Q: What is the target, and where does the binder sit on it?

A: The target is a guanine deaminase from Streptomyces. The site combines an exposed strand edge, a hydrophobic patch and a rim of charged side chains. All structures and binding effects discussed here come from evaluating computer-built interfaces, not from measurement.

Q: Here is the target sequence: MRLAVEQARRNPAFPFGAVIVAVRTGEILASGVNATEDSPVLHGEVAAMNDYVRRHGNHGWAGTTLYTTGEPCPMCVSAMAWADLRRVVWGSSIEEIRRTGIHQMALSAREAAACARSFYSPDMFLGGVLADCTDRLFQEARRLRRRGAGAARFGREGM

And here is the starting minibinder, 81 residues long: SEAELIRESAEIQYDGLEYYAEEEGLGDIKDLSEEEVEKIFPETVPGFDKKSAGSTTPDGKFIPASEMKEEILKIHEEKKQ

The two are predicted to dock like this:
């Protein structure tokens, strides 16, 4: 979680940071932060997964853990399910992130994963880790966005 | 097994508490008493979303973070040596 928080500081207005770590060694294999300015699907999780494929190829997902600062949205859970990324750890809940003014689909990561149960049964699906710290990241992000509200370039706020 | 998942989940949560203690200026978590560690559990913070905090088993069972407290404190005691 520490490293996912560090990634999130690279986009403080939308502090969705993620890292992919080797289960066996603890080595950091890939990282990402929200990049929705570049593409609407580049959530921190998807950015980290793309970085993983770029560095290591499209294999070995079952030997990794993805750590992320926010509960993965249904799009990101779907990406994890297709990759068979079996170990996911997050901080702040979708509901808490929504309370800070970021649009969220009202579907939890548990609910999204349950829809894929026929082919996706994650080994580790753990939320609320370091949530005190990650909730503050999202609360501070709200203040930053409110200070810059007149300079906003998007029709929609983050993810 | 469920017991292995609870232990591993508790280890990950303890690592998070270690980072939190450092960030809050509480120092090394190993120097905190059991009582002091309990006070920094995320569930003690107003507005914490308890419904989403926990581990989901491969067969879809939800184990709330509050049910892992004893295992977290056991890890703390083991690491104080």
């Amino acid at each position: 979680m520490r490293l996912a928080v560090e990634q999130a500081r690279r986009n403080p207005a939308f502090p969705f940071g993620a890292v992919i770590v080797a289960v066996r060694t603890g080595e950091i294999l890939a990282s990402g932060v929200n990049a929705t300015e570049d593409s609407p699907v580049l959530h921190g999780e998807v950015a980290a997964m793309n970085d993983y494929v770029r560095r290591h190829g499209n294999h070995g997902w079952a030997g990794t853990t993805l750590y992320t600062t926010g509960e993965p949205c249904p799009m990101c859970v779907s990406a994890m399910a297709w990759a068979d990324l079996r170990r996911v750890v997050w901080g702040s809940s979708i509901e808490e992130i929504r309370r800070t003014g970021i649009h969220q689909m009202a579907l939890s990561a548990r609910e999204a994963a349950a829809c894929a149960r026929s082919f996706y049964s994650p080994d580790m699906f753990l939320g609320g880790v370091l949530a005190d710290c990650t909730d503050r990241l999202f609360q501070e992000a709200r203040r930053l966005r409110r200070r810059g509200a007149g300079a906003a370039r998007f029709g929609r706020e983050g993810m | 097994s469920e017991a292995e998942l609870i232990r591993e989940s508790a280890e990950i949560q303890y690592d998070g508490l270690e980072y939190y203690a450092e960030e809050e200026g509480l120092g090394d978590i190993k120097d905190l008493s059991e009582e002091e560690v309990e006070k920094i559990f995320p569930e003690t913070v107003p507005g914490f979303d308890k419904k989403s905090a926990g581990s989901t088993t491969p067969d879809g069972k939800f184990i709330p973070a509050s049910e892992m407290k004893e295992e977290i404190l056991k890890i703390h005691e083991e690491k104080k040596q």

How do they meet?

A: The binder's first helix lays Leu5, Ser9, Ile12 and Tyr19 across a patch formed by target Val89, Met124, Leu126, Val129 and Leu130, while its glutamates pair with surrounding target arginines. Binder Gly54 and Thr56, in a short strand, make backbone hydrogen bonds to target Gly127 and Phe125.

Q: What happens with L5N+G16W+Y19Q?

A: Predicted affinity decreases sharply, so the starting design stays. In its first helix, Leu5 rests against target Met124, Gly16 grazes target Leu130, and Tyr19 lies against target Arg2 and Leu130. The variant cannot be placed reliably, so its contacts are unknown. Polar side chains may give up hydrophobic contact, and tryptophan may crowd the patch, but these effects cannot be separated.

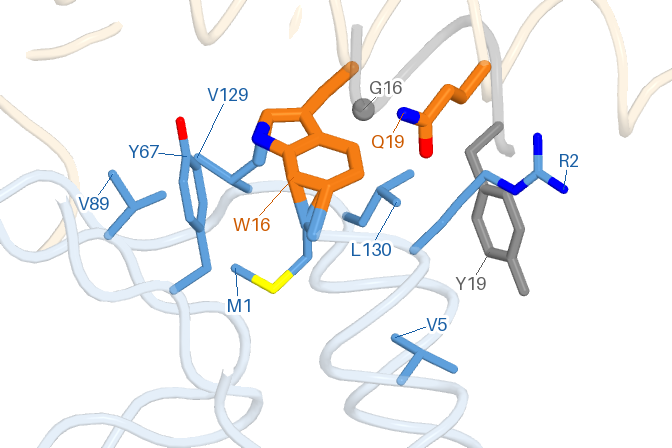
G16W and Y19Q near target Arg2, Val129 and Leu130, with old side chains gray, new ones orange and target residues blue. These views use one predicted model apiece and draw its polar contacts as dashes; some don't hold up in repeat predictions, and the text doesn't count them.

Q: How does T44S+V45I+F48E fare?

A: It is computed to be favorable and becomes the best design so far. Phe48, in the binder's third helix, has no steady target contact, whereas Glu48 forms a salt bridge with target Arg99 and a backbone hydrogen bond to target Glu96. Ser44, in the binder's second helix, gains a backbone hydrogen bond with target Asp132. In the adjoining loop, Val45's contact with that aspartate gives way to Ile45 brushing target Gly128 and Ala131. The new polar contacts plausibly suit this charged rim, though no single replacement can take the credit.

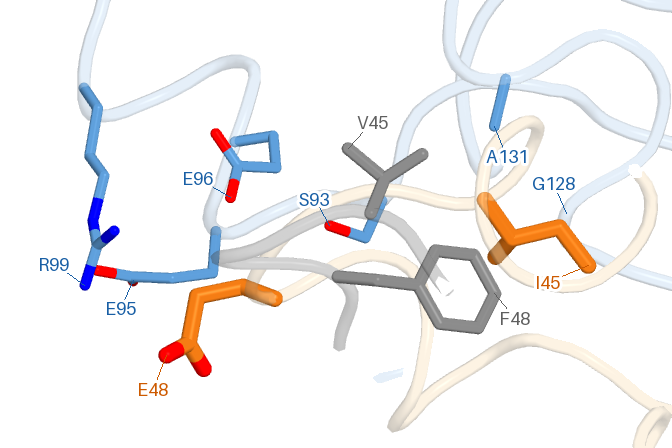
F48E and V45I near target Glu96, Arg99, Gly128 and Ala131, with the old binder laid onto the new pose.

Q: What does A53Q do on that background?

A: The variant is much less likely to bind, by the model, and is dropped. Binder Ala53 sits in the loop just before the first strand, lightly touching target Gly127 and Gly128. With glutamine, no dependable arrangement emerges. Perhaps the longer side chain lacks room so close to the target's backbone.

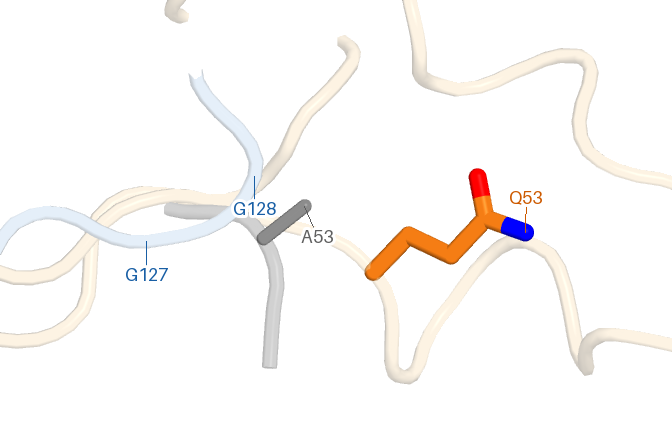
A53Q beside target Gly127 and Gly128, with the variant laid onto the earlier design's pose.

Q: And S52Y+G54Q+G60E?

A: This set is computed to be strongly unfavorable and is not kept. Binder Ser52 hydrogen-bonds to target Trp90 and Arg110, and binder Gly54 to target Arg110 and Gly127. Those bonds disappear: Tyr52 leans on target Gly127, and Gln54 only skims target Phe125 and Leu126. Glu60, in the binder's second strand, adds faint contact with target Arg110 and Ala114. Bulkier side chains probably disturb the close approach that strand pairing requires.

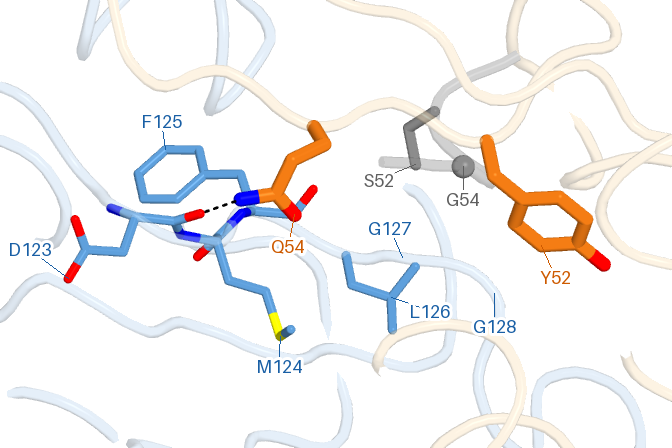
S52Y and G54Q near target Phe125, Leu126 and Gly127, with the old binder laid onto the new pose.

Q: What about D59L?

A: Predicted affinity decreases greatly, so aspartate stays. Neither side chain at this binder loop position contacts the target steadily, yet the pose shifts. Binder Leu5 leaves target Met124, and binder Tyr19 and Glu23 leave target Cys133. Aspartate often stabilizes tight turns, so it may shape the loop between the binder's strands, but direct contacts do not explain the result.

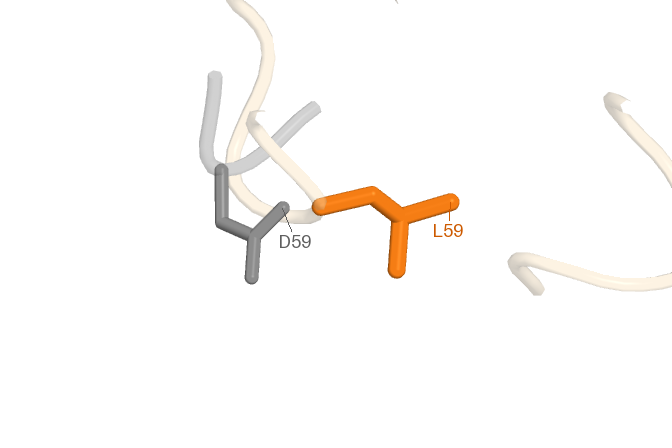
D59L, with the old binder laid onto the new pose and no target residue close enough to draw.

Q: How does Y19V+S44T+E48L compare?

A: By the model, it is less likely to bind than the best design so far, which stands. Binder Val19 still reaches target Arg2 and Leu130, but not Cys133. Binder Thr44 keeps the backbone bond to target Asp132 and adds one to Ala131. Binder Leu48 touches target Arg99 but cannot form a salt bridge, and the bond to target Glu96 is gone. Either the lost charge or the missing ring could contribute.

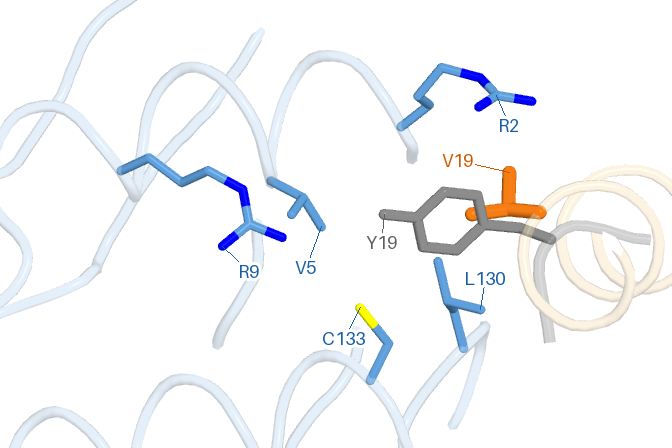
Y19V near target Arg2, Leu130 and Cys133.

Q: What comes of I12V+E24G+D49N?

A: A large decrease in predicted affinity, and the variant is set aside. Binder Ile12 nestles among target Val89, Met124, Leu126 and Val129, binder Glu24 pairs with target Arg136, and binder Asp49 hydrogen-bonds to target Ser93. The variant has no trustworthy placement to compare. Valine may underfill the patch, while glycine removes a charge and tends to loosen helices.

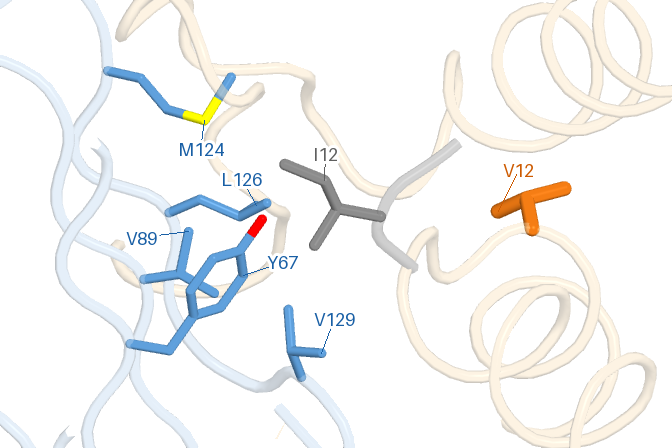
I12V among target Val89, Met124, Leu126 and Val129, with the variant laid onto the earlier design's pose.

Q: And E24I+G54R+D59Q?

A: Binding is far less likely, by the model, so none of these carries forward. How the variant would sit is uncertain. Isoleucine cannot reproduce binder Glu24's salt bridge with target Arg136, and arginine puts bulk and positive charge where binder Gly54 meets target Gly127 and Arg110. Losing binder Asp59 may again disturb the turn.

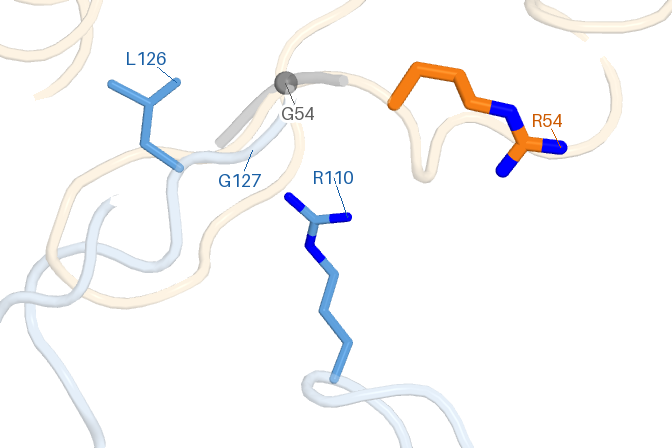
G54R near target Arg110, Leu126 and Gly127, with the variant laid onto the earlier design's pose.

Q: What is the result of G16A+E43K+G47D?

A: Predicted affinity increases, making this the best design so far. Binder Ala16 sits against target Leu130, which glycine only grazes. Binder Lys43 gains light contact with target Asp132, while binder Asp47 loses glycine's faint contact with target Glu96. Binder Ser44 adds a backbone bond to target Ala131, although contacts with target Cys133 and Glu95 are lost. Alanine's methyl may fill a small gap and steady the helix, but its share is not isolated.

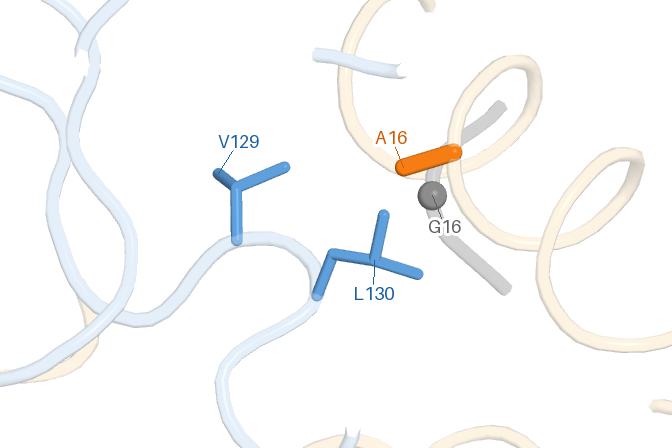
G16A beside target Val129 and Leu130.

Q: What does P42K do?

A: It is computed to be favorable and is carried forward. Neither proline nor lysine at this spot in the binder's second helix has a steady target contact, though binder Asp49 now also nestles against target Ser93. The contacts offer little explanation, and an indirect effect on helix shape or charge is possible.

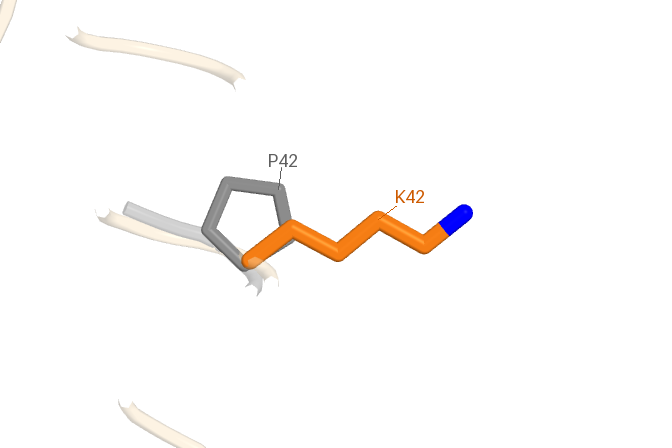
P42K, with no target residue close enough to draw.

Q: How about Y20M?

A: Predicted affinity is essentially unchanged, and tyrosine stays. Tyr20, in the binder's first helix, contacts target Leu130, Asp132 and Cys133 and hydrogen-bonds to the aspartate. Methionine only lies against that aspartate. Meanwhile, binder Glu8, Ile12 and Met68 gain contact with target Met124, Val129 and Leu126 respectively, which may offset the loss.

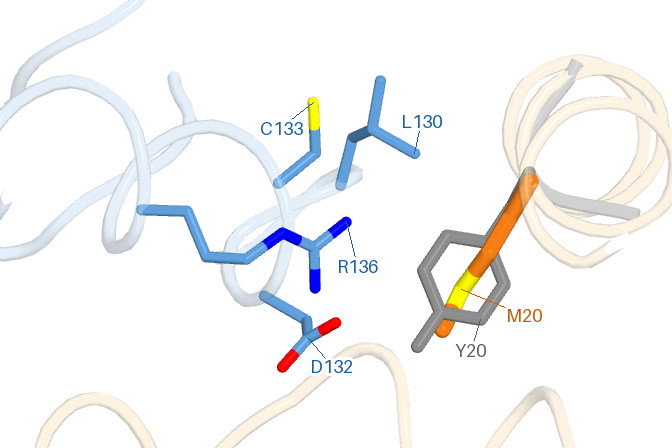
Y20M near target Leu130, Asp132, Cys133 and Arg136.

Q: And S52D?

A: It is computed to be about neutral, so serine remains. Binder Ser52, in the third helix, hydrogen-bonds to target Glu71 and Trp90. Aspartate keeps the tryptophan bond and adds a salt bridge with target Arg110, but brings its negative charge close to target Glu71. Attraction and repulsion may roughly cancel.

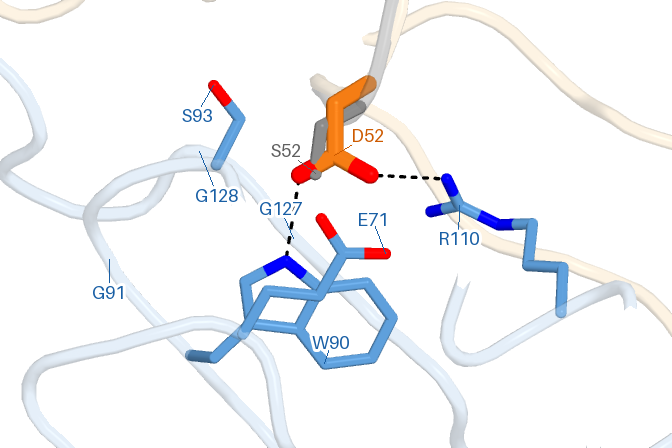
S52D among target Glu71, Trp90, Ser93 and Arg110.

Q: What happens with S9L+S44N+E48G?

A: Predicted affinity decreases steeply, and the variant is discarded. Binder Leu9 reaches target Met124 as well as Leu126, but binder Leu5 loses that methionine. Binder Asn44 still bonds to target Ala131 and Asp132, though no longer backbone to backbone, and binder Asp49 loses its bond to the backbone of target Ser93. Binder Glu48 touches the target only lightly by now, so any cost of glycine there may lie in a more flexible helix.

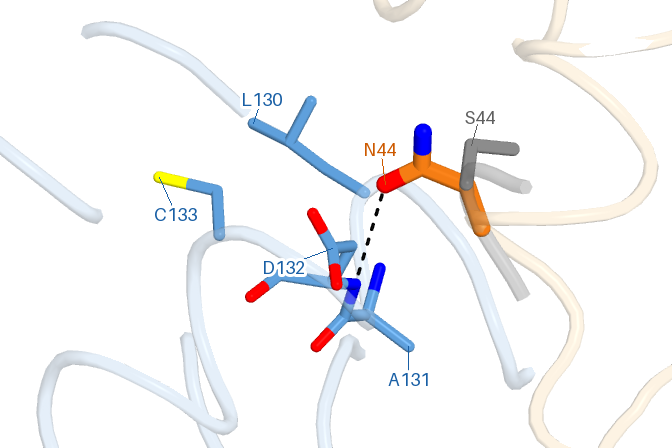
S44N near target Leu130, Ala131, Asp132 and Cys133.

Q: How does E8F fare?

A: It is computed to be unfavorable, so glutamate is retained. Glu8, in the binder's first helix, forms a salt bridge with target Arg87, which phenylalanine merely brushes. Target Arg110 also trades its bonds to the backbone of binder Ser52 and Gly54 for one to binder Gly60. The lost charge pair is the simplest explanation.

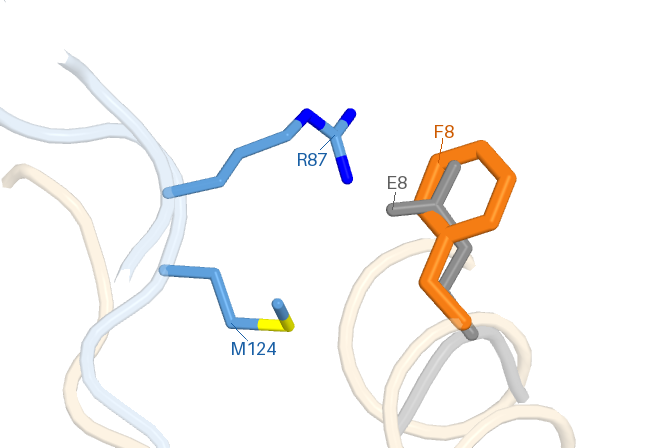
E8F near target Arg87 and Met124.

Q: What about G54W?

A: The model makes this variant much less likely to bind, and glycine stays. Tryptophan lies against target Leu126 and Gly127, but binder Gly54's backbone bonds to target Gly127 and Arg110 vanish, as do binder Asp49's bonds to target Ser93. Together with the glutamine and arginine variants, this suggests that a large side chain here obstructs strand pairing.

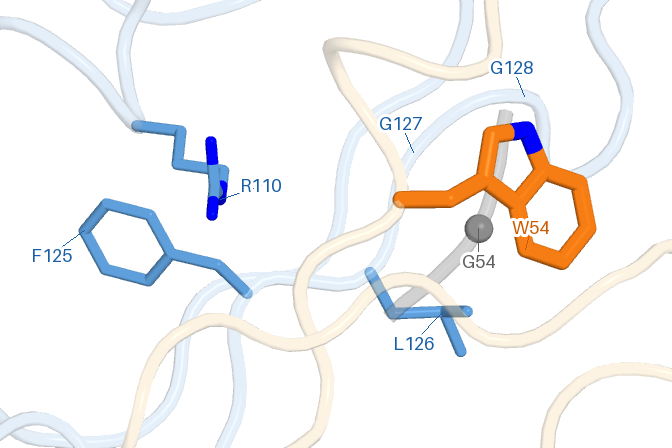
G54W near target Arg110, Leu126 and Gly127.

Q: And A16I?

A: It is computed to be highly unfavorable, so alanine is kept. Binder Ile16 reaches target Met1 and Val129 in addition to Leu130, but binder Ser52 loses its bond to target Trp90, and both it and binder Asp49 fit less closely against target Ser93. The larger side chain may prop up the helix and displace other parts of the interface, which would also fit the earlier tryptophan variant at this position.

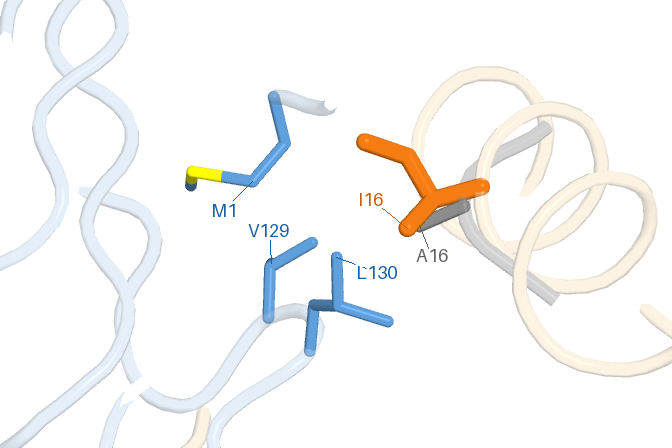
A16I near target Met1, Val129 and Leu130.

Q: Which design is best overall?

A: The one carrying G16A+P42K+E43K+T44S+V45I+G47D+F48E. Its predicted affinity is far higher than that of the starting design, and its interface is modelled with confidence.

Its sequence is: SEAELIRESAEIQYDALEYYAEEEGLGDIKDLSEEEVEKIFKKSIPDEDKKSAGSTTPDGKFIPASEMKEEILKIHEEKKQ

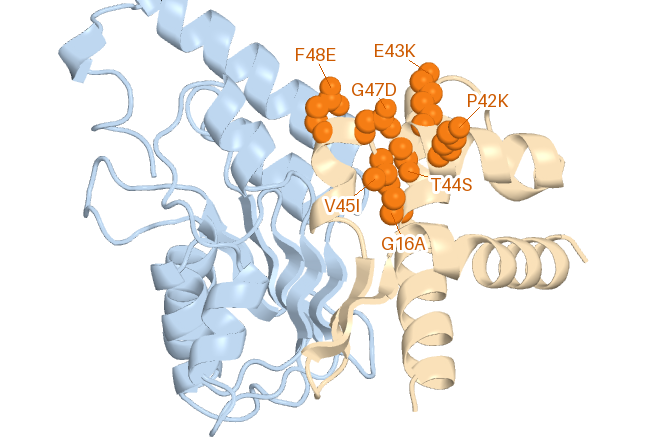
The whole final complex, with the target pale blue, the binder pale orange and side chains that differ from the start as orange spheres.

Q: What does this target want from a binder?

A: The predictions favor a helix that covers the hydrophobic patch with binder Leu5, Ile12 and Tyr19, a small residue such as alanine at 16, and tyrosine or methionine at 20. They favor glutamate at binder position 8, facing target Arg87, and the best design also pairs its Glu24 with target Arg136.

Alongside, they favor backbone pairing: binder Gly54 and Thr56 with target Gly127 and Phe125, and binder Ser44 with target Ala131 and Asp132. Small polar side chains suit the area around target Trp90 and Ser93, with aspartate at binder position 49 and serine or aspartate at 52. Away from direct contact, binder Lys42 and Asp59 are preferred.

The predictions argue against bulk at binder positions 16, 53 and 54, against leucine in the turn at 59, and against adding hydrophobic contact at the cost of hydrogen bonds.